# Nanobody design against a sugar phosphotransferase EIIA

The target is enzyme EIIA of the trehalose- and glucose-specific phosphotransferase system from Lactobacillaceae, possibly a single domain of it.

Target sequence: MKKAPAGQLTAPVTGHYLPIEQVTDEVFASKAVGDGFAIVPDEMTNTINAPVDGVVSSIFPTKHAILIKTKQGVEVLIHMGIDTVELQGAPFEMQVEADFKVKAGEPLVTIDWAQLKAADKANTIMVVSSNATFTPAEPLPAAVTTDSVIGQFDLSAE

Starting nanobody (VHH): QVQLVESGGGLVQAGGSLRLSCAASGFTGDVWRMEWYRQAPGKEREGVAEIFSNGHGTRYADSVKGRFTISRDNAKNTVYLQMNSLKPEDTAVYYCNVIEYTLGSPKKDYWGQGTQVTVSA

Co-folded model of the target and the binder:
Amino acid sequence: MKKAPAGQLTAPVTGHYLPIEQVTDEVFASKAVGDGFAIVPDEMTNTINAPVDGVVSSIFPTKHAILIKTKQGVEVLIHMGIDTVELQGAPFEMQVEADFKVKAGEPLVTIDWAQLKAADKANTIMVVSSNATFTPAEPLPAAVTTDSVIGQFDLSAE
Amino acid sequence: QVQLVESGGGLVQAGGSLRLSCAASGFTGDVWRMEWYRQAPGKEREGVAEIFSNGHGTRYADSVKGRFTISRDNAKNTVYLQMNSLKPEDTAVYYCNVIEYTLGSPKKDYWGQGTQVTVSA
């Protein structure tokens, strides 16, 4: 497979595309955390992949969120589930460390879906940026796989 | 610590107006939602109006649309609820609620002590 173009986003997990405005968490839906998209996983696999090439700049201590910085300076937050910070890292097993270089499609973290269900946490995966604008791909089917192109982040004008 | 101070409640005749205030202090997060809730005796607490700190719009319960207006003064960290055309069914204890959002921590939910609004026929 050829390397994805810079700034292009692939689905981090197989499932269903969801515009960020339709996420059930109003802080994310309002874009207060950033512009982007979400995927509702089908839970047939448990690995969340990098949606973009970059460097892992931060892994939250509770492992529920990972920050990747692209070569162009786009800051991309991958947030696993809703309110999953409350689980204190229990469902998440990191496959990367801070300062790792990653390519789109490479594993970031595995999730124990049963622990999210037991805690009544939504499984939605959010991919957002506070410093870039998201443009969805056209066409963009509702059902996506980890090979699916979702769209692109472009740095916001300043 | 986050502190919420509500004021402006009281007794008013039907058709009258009141303005509630919720002064908030001690926030450390970047984004927060401020809401007014109310609870009448023997009923469940219900949302009345909400406003976000990041400039997004307001939302209202259907029962108060057109009569109540939520607004904010970010310089004072104060949220207002202007209540016009009051009806006896608006009688309740009104609570200010703030949800503070910080990505690395659980959402924090703060409640005021409530202010009584009584609307007489």
């Amino acid at each position: 497979m050829k390397k994805a173009p810079a700034g292009q986003l692939t689905a981090p997990v197989t499932g269903h595309y969801l515009p960020i405005e339709q996420v059930t968490d109003e802080v994310f839906a309002s874009k207060a955390v950033g512009d982007g998209f979400a995927i509702v996983p089908d839970e047939m696999t448990n690995t969340i992949n990098a949606p973009v090439d970059g460097v892992v700049s931060s892994i939250f201590p509770t492992k529920h969120a990972i920050l990747i910085k692209t070569k162009q300076g786009v800051e991309v937050l991958i947030h696993m589930g809703i309110d999953t910070v409350e689980l204190q890292g229990a469902p998440f097993e990191m496959q990367v460390e801070a300062d790792f270089k990653v390519k789109a499609g490479e594993p970031l973290v595995t999730i124990d879906w049963a622990q999210l269900k037991a805690a009544d946490k939504a499984n939605t995966i959010m991919v957002v940026s506070s410093n870039a604008t998201f443009t969805p791909a056209e066409p963009l089917p509702a059902a996506v796989t980890t090979d699916s192109v979702i769209g692109q982040f472009d740095l916001s004008a300043e | 610590q986050v502190q919420l101070v509500e004021s402006g409640g009281g007794l008013v005749q039907a058709g009258g107006s009141l303005r509630l205030s919720c002064a908030a202090s001690g926030f450390t997060g970047d984004v927060w939602r401020m809401e007014w809730y109310r609870q009448a005796p023997g009923k469940e607490r219900e949302g009345v109006a909400e406003i976000f700190s990041n400039g997004h719009g307001t939302r209202y319960a259907d029962s108060v649309k057109g009569r109540f207006t939520i607004s904010r003064d970010n310089a004072k960290n104060t949220v207002y609820l202007q209540m016009n055309s009051l009806k006896p069914e608006d009688t309740a204890v009104y609570y200010c609620n703030v949800i503070e959002y910080t990505l690395g921590s659980p959402k924090k939910d703060y409640w005021g002590q409530g202010t009584q609004v009584t609307v007489s026929a």

The site spans target residues Asp25 to Val33, Phe60 to Ala65, Leu77, His79 and Asp83 to Glu86, mixing hydrophobic and acidic side chains. Numbering is sequential along each chain and follows no antibody scheme.

All structures and binding effects here are computed predictions, not measurements. Each variant is compared with the baseline, the best design so far. The first baseline is the starting nanobody, which has no reliably modelled binding position.

## Variant 1

It would seem that changing glutamate 50 to aspartate and asparagine 54 to lysine in CDR2, with tyrosine 101 to aspartate and proline 106 to valine in CDR3, lowers predicted affinity. Neither design docks reliably, so contacts offer no explanation. The edits are dropped.

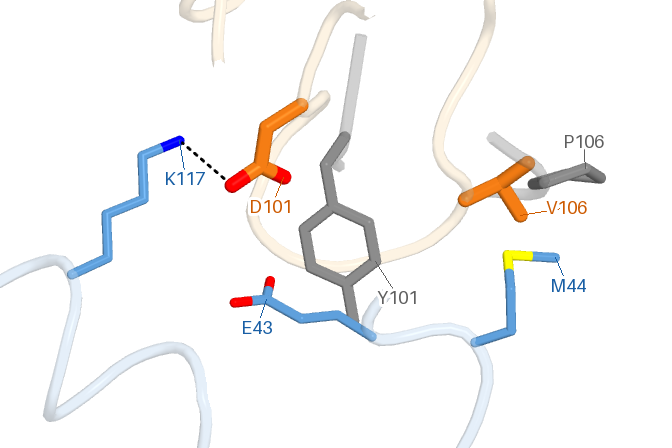
Tyrosine 101 to aspartate and proline 106 to valine near target Glu43, Met44 and Lys117, with the old binder overlaid on the new pose (old side chains gray, new orange, target blue). In every panel, a dashed line is a polar contact in that particular model; the text goes by what most predictions agree on, which may be fewer bonds.

## Variant 2

Once threonine 102 to serine is in CDR3, affinity is predicted to be higher. The nanobody now has a defined pose, although Ser102 makes no lasting target contact. Losing a methyl group may help the loop take a suitable shape. This variant becomes the baseline.

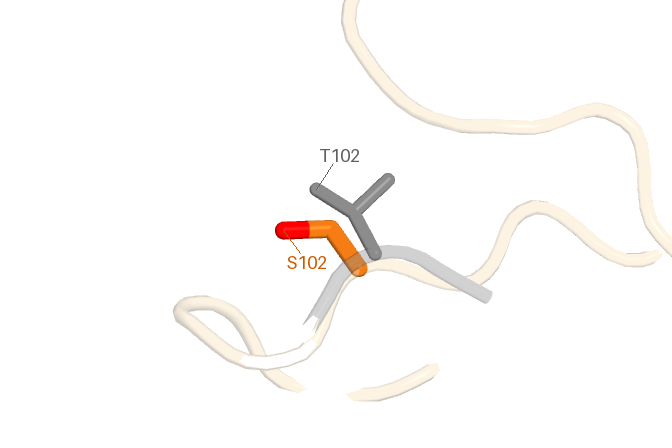
Threonine 102 to serine, with no target residue close enough to draw.

## Variant 3

With phenylalanine 52 to tyrosine in CDR2 and lysine 108 to arginine in CDR3, variant and baseline are predicted to bind about equally. Tyr52 gains packing against target Ser30, to no evident benefit, while position 108 stays out of contact. Neither edit is kept.

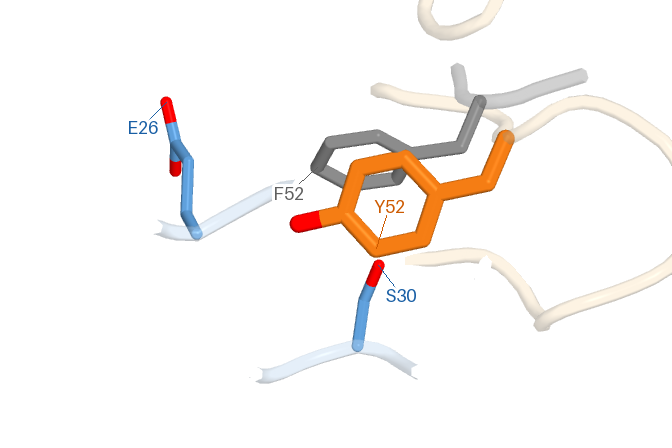
Phenylalanine 52 to tyrosine beside target Glu26 and Ser30.

## Variant 4

Four CDR3 edits, tyrosine 101 to proline, glycine 104 to histidine, serine 105 to glycine and lysine 107 to asparagine, appear to leave predicted affinity far lower. In the baseline, Tyr101 packs against target Val27 and Val33, and Lys107 forms salt bridges with target Asp25 and Asp83; positions 104 and 105 only graze the surface. Removing both the ring and the charge plausibly explains why the variant has no dependable pose. The baseline stands.

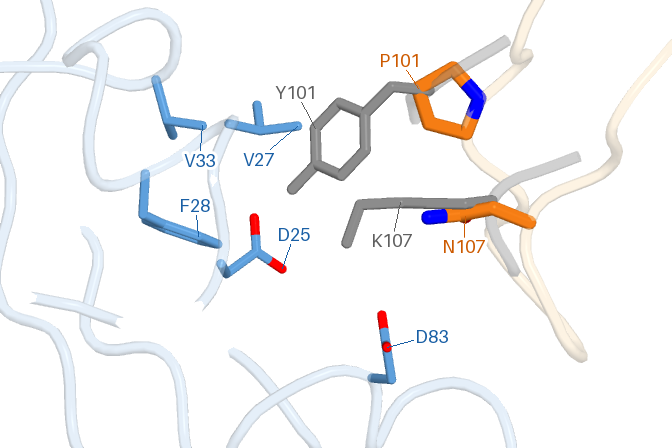
Lysine 107 to asparagine and tyrosine 101 to proline, overlaid on the baseline pose near target Asp25, Val27, Val33 and Asp83.

## Variant 5

With tyrosine 101 to phenylalanine, leucine 103 to methionine, proline 106 to tyrosine and lysine 107 to arginine in CDR3, expected affinity falls sharply. The model no longer settles on a pose. In the baseline, Leu103 rests against target Val33, Phe60 and Leu77, with its backbone hydrogen-bonded to target His64, and Pro106 lies against target Val85 and Glu86. Three edits are conservative, so exact shape may matter here, but none is tested alone. All are discarded.

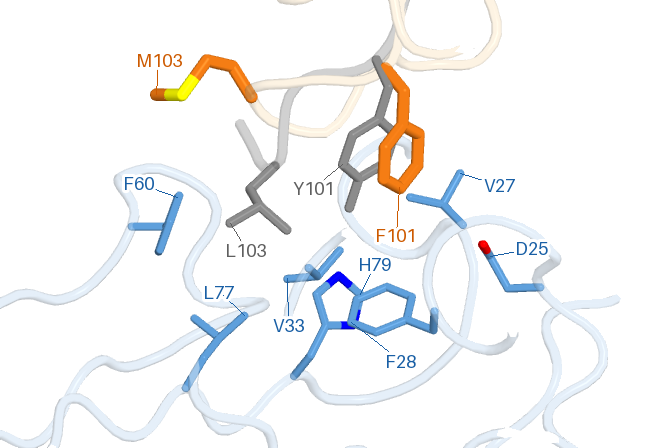
Leucine 103 to methionine and tyrosine 101 to phenylalanine, overlaid on the baseline pose near target Val27, Val33, Phe60 and Leu77.

## Variant 6

Against the baseline, a CDR3 carrying tyrosine 101 to asparagine, leucine 103 to phenylalanine, glycine 104 to arginine and serine 105 to leucine is predicted to bind far more weakly. Docking becomes uncertain. Asparagine offers little hydrophobic surface to the target valines, and three larger neighboring side chains may crowd the loop. The baseline is retained.

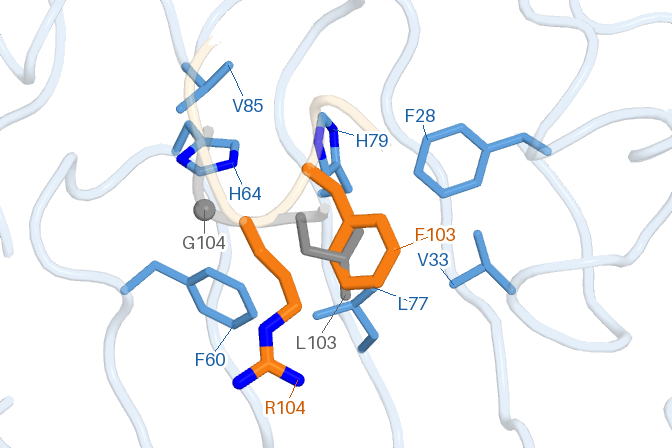
Leucine 103 to phenylalanine and glycine 104 to arginine near target Phe60, His64, Leu77 and Val85.

## Variant 7

It would seem that serine 105 to tyrosine in CDR3 leaves predicted affinity lower. Ser105 only brushes target Val85, yet the variant has no reliable pose. So slight a contact does not explain the result, and the edit is dropped.

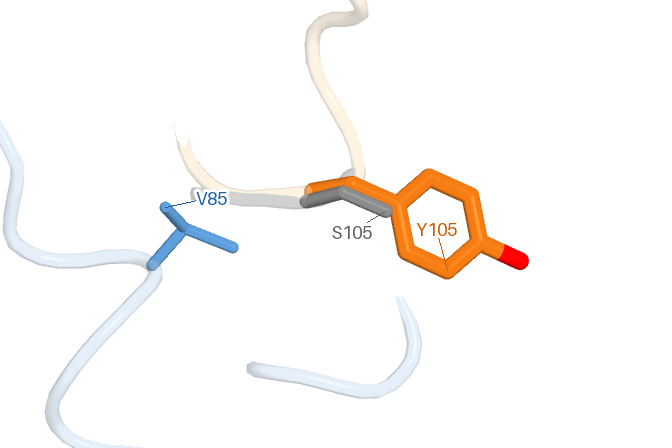
Serine 105 to tyrosine beside target Val85.

## Variant 8

Once CDR3 contains tyrosine 101 to proline, leucine 103 to isoleucine, serine 105 to asparagine and lysine 107 to aspartate, affinity is predicted to be much lower. No stable placement emerges. Asp107 would probably repel target Asp25 and Asp83, the lysine's former partners, and the Tyr101 ring is also gone. Nothing carries forward.

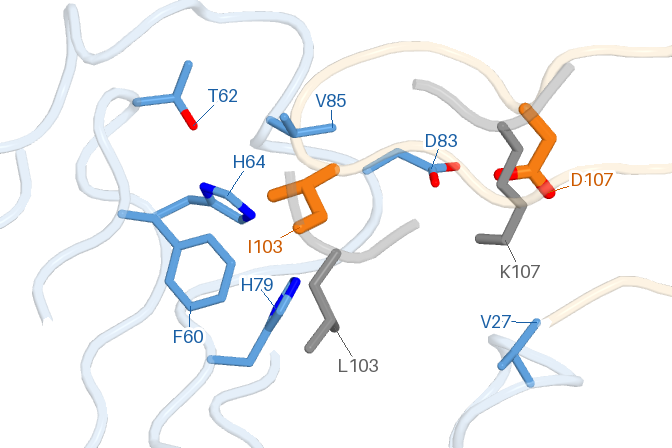
Leucine 103 to isoleucine and lysine 107 to aspartate, overlaid on the baseline pose near target Phe60, His64 and Asp83.

## Variant 9

With isoleucine 99 to lysine and lysine 108 to arginine in CDR3, the variant is predicted to bind more tightly than the baseline. Neither position steadily touches the target before or after. Binder His56 even loses its packing with target Ala32, and binder Pro106 with target Val85, so contacts do not explain the gain. Added positive charge may suit this acidic site. Both edits enter the baseline.

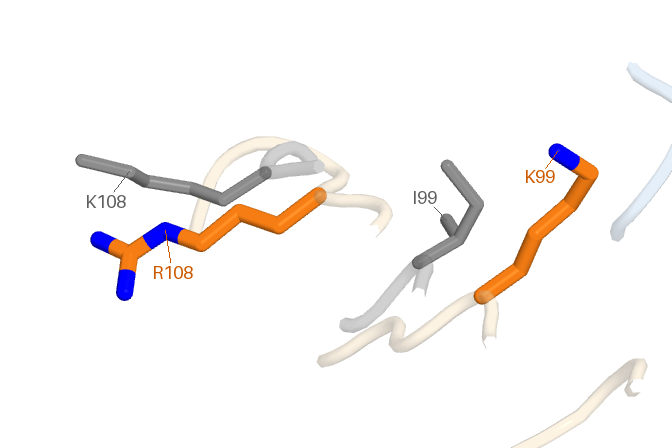
Isoleucine 99 to lysine and lysine 108 to arginine, with no target residue close enough to draw.

## Variant 10

Phenylalanine 52 to tyrosine in CDR2, with tyrosine 101 to isoleucine, serine 105 to arginine and lysine 107 to arginine in CDR3, appears to leave predicted affinity far lower. The pose becomes unreliable. Isoleucine can reproduce neither the flat ring of Tyr101 nor its hydrogen bond to the target Ala32 backbone in this baseline. Arginine keeps the charge of Lys107 but may fit differently against target Asp25, Val27 and Asp83. The edits are set aside.

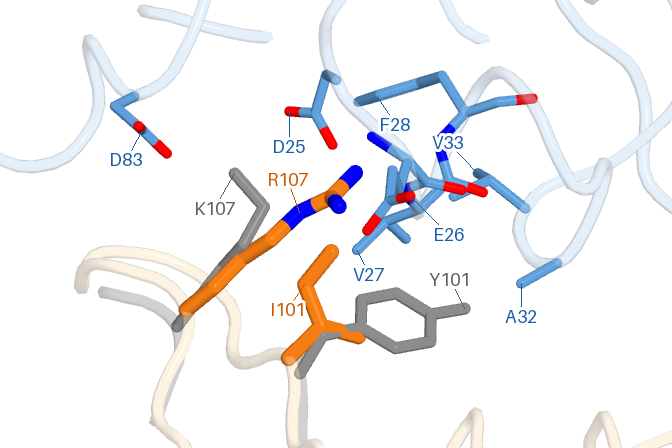
Tyrosine 101 to isoleucine and lysine 107 to arginine, overlaid on the baseline pose near target Asp25, Val27, Ala32 and Asp83.

## Variant 11

Once proline 106 to lysine is in CDR3, expected affinity is essentially unchanged. Both residues pack against target Glu86, and the lysine forms no salt bridge with it, which may be why the charge adds nothing. Pro106 stays.

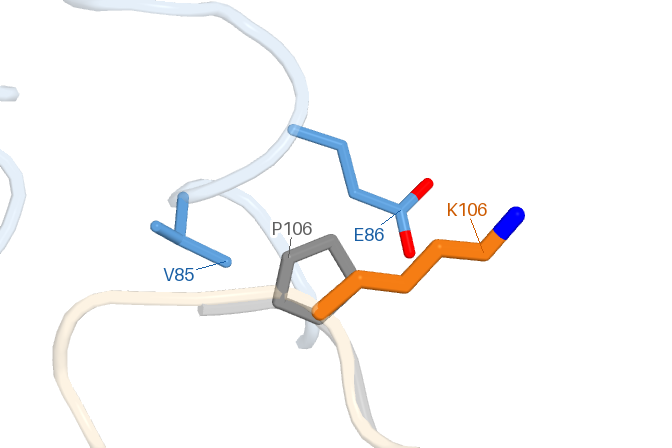
Proline 106 to lysine beside target Val85 and Glu86.

## Variant 12

Compared with the baseline, a variant with aspartate 30 to isoleucine in CDR1, phenylalanine 52 to tyrosine and asparagine 54 to valine in CDR2, and serine 105 to tyrosine in CDR3 is predicted to bind more tightly. Ile30 packs against target Ala32, a hydrophobic contact the aspartate lacked. Val54 trades a hydrogen bond to the target Ser30 backbone for light contact with target Ser30, Lys31 and Ala32. Tyr52 still meets target Ser30, and Tyr105, unfavorable alone in variant 7, merely grazes target Val85. All four are kept, with no single edit established as the cause.

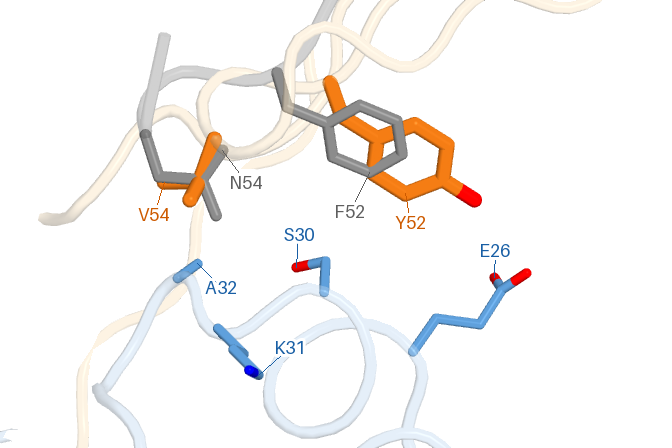
Asparagine 54 to valine and phenylalanine 52 to tyrosine near target Glu26, Ser30, Lys31 and Ala32.

## Variant 13

It would seem that isoleucine 30 to threonine (CDR1), valine 54 to asparagine (CDR2), tyrosine 101 to histidine and glycine 104 to glutamate (both CDR3) leave predicted affinity lower. Thr30 loses target Ala32, and His101 keeps target Val27 but loses Phe28 and Val33. Asn54 regains its hydrogen bond, Glu104 reaches target Phe60 and binder His56 meets target Ser30, but these gains apparently do not offset the lost hydrophobic packing. The baseline stands.

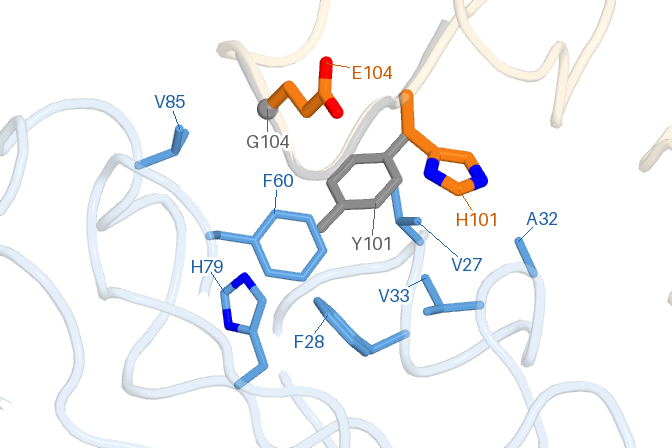
Tyrosine 101 to histidine and glycine 104 to glutamate near target Val27, Phe28, Val33 and Phe60.

## Variant 14

With tyrosine 52 to arginine and serine 53 to tyrosine in CDR2, and tyrosine 101 to tryptophan and leucine 103 to phenylalanine in CDR3, expected affinity is far lower. Arg52 exchanges target Ser30 for a salt bridge with target Glu26, Tyr53 makes no steady contact, and Trp101 keeps the tyrosine's packing partners. Phe103 adds target Val33 but loses the backbone hydrogen bond to target His64, while binder Lys107 leaves target Val27. Larger rings may shift CDR3 out of position. None of the edits is kept.

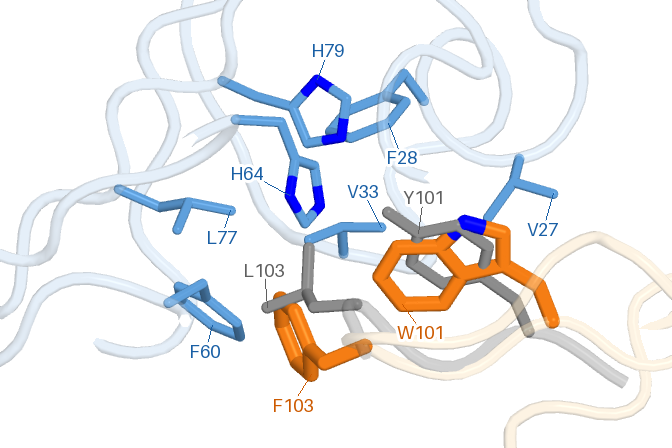
Leucine 103 to phenylalanine and tyrosine 101 to tryptophan near target Val27, Phe28, Phe60 and His64.

## Variant 15

Set against the baseline, valine 48 to leucine in the framework, glutamate 50 to leucine and serine 53 to leucine in CDR2, and glycine 104 to phenylalanine in CDR3 give tighter predicted binding. Gly104 only skims target Val85, whereas Phe104 packs against target Phe60 and Pro61, surfaces suited to an aromatic ring. The three leucines make no steady target contact, so Phe104 is the likeliest contributor, though it is not isolated. All four join the baseline.

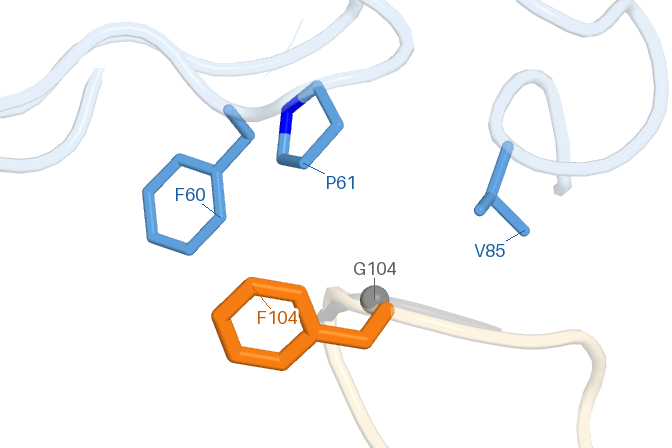
Glycine 104 to phenylalanine near target Phe60, Pro61 and Val85.

## Variant 16

Tyrosine 101 to lysine and phenylalanine 104 to arginine in CDR3 appear to leave predicted affinity far lower. Lys101 forms salt bridges with target Asp25 and Asp83 but gives up target Phe28, Val33 and a hydrogen bond to target His79. Binder Lys107 loses its own bridge to Asp25, suggesting that the lysines compete. Arg104 keeps target Phe60 but loses Pro61, and binder Leu103 shifts from target Leu77 to Phe28. Both edits are dropped.

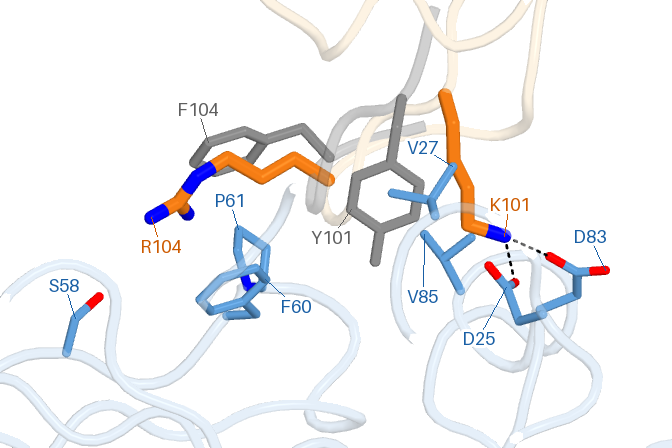
Tyrosine 101 to lysine and phenylalanine 104 to arginine near target Asp25, Val27, Phe60, Pro61 and Asp83.

## The final design

Variant 15 is the best overall, combining the edits of variants 2, 9, 12 and 15. It has a confidently modelled interface and far higher predicted affinity than the start.

Final sequence: QVQLVESGGGLVQAGGSLRLSCAASGFTGIVWRMEWYRQAPGKEREGLALIYLVGHGTRYADSVKGRFTISRDNAKNTVYLQMNSLKPEDTAVYYCNVKEYSLFYPKRDYWGQGTQVTVSA

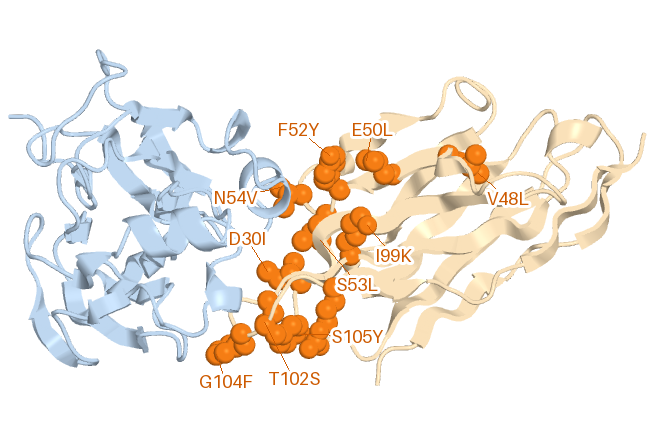
The whole final complex, with the target pale blue, the binder pale orange and side chains that differ from the start as orange spheres.

## What the predictions favor

CDR3 carries most of the interface. The predictions favor tyrosine at 101, packing against target Val27, Phe28 and Val33 and hydrogen-bonding to target His79. They favor leucine at 103, against target Phe60 and Leu77 with its backbone bonded to target His64, and an aromatic ring at 104, over target Phe60 and Pro61. Lysine at 107 pairs with target Asp25 and Asp83. Serine is preferred to threonine at 102, and 106 accepts proline or lysine.

In the other loops, binder Trp32 packs against target Glu26 and Val27, while binder Arg33 and Tyr52 give Glu26 a salt bridge and a hydrogen bond. Binder Val54 rests against target Lys31.

The predictions argue against replacing binder Tyr101, Leu103 or Lys107, and against charged residues at 104. Every such variant fares worse, although each carries several edits. On this target, new salt bridges do not appear to compensate for disturbing the fit of CDR3.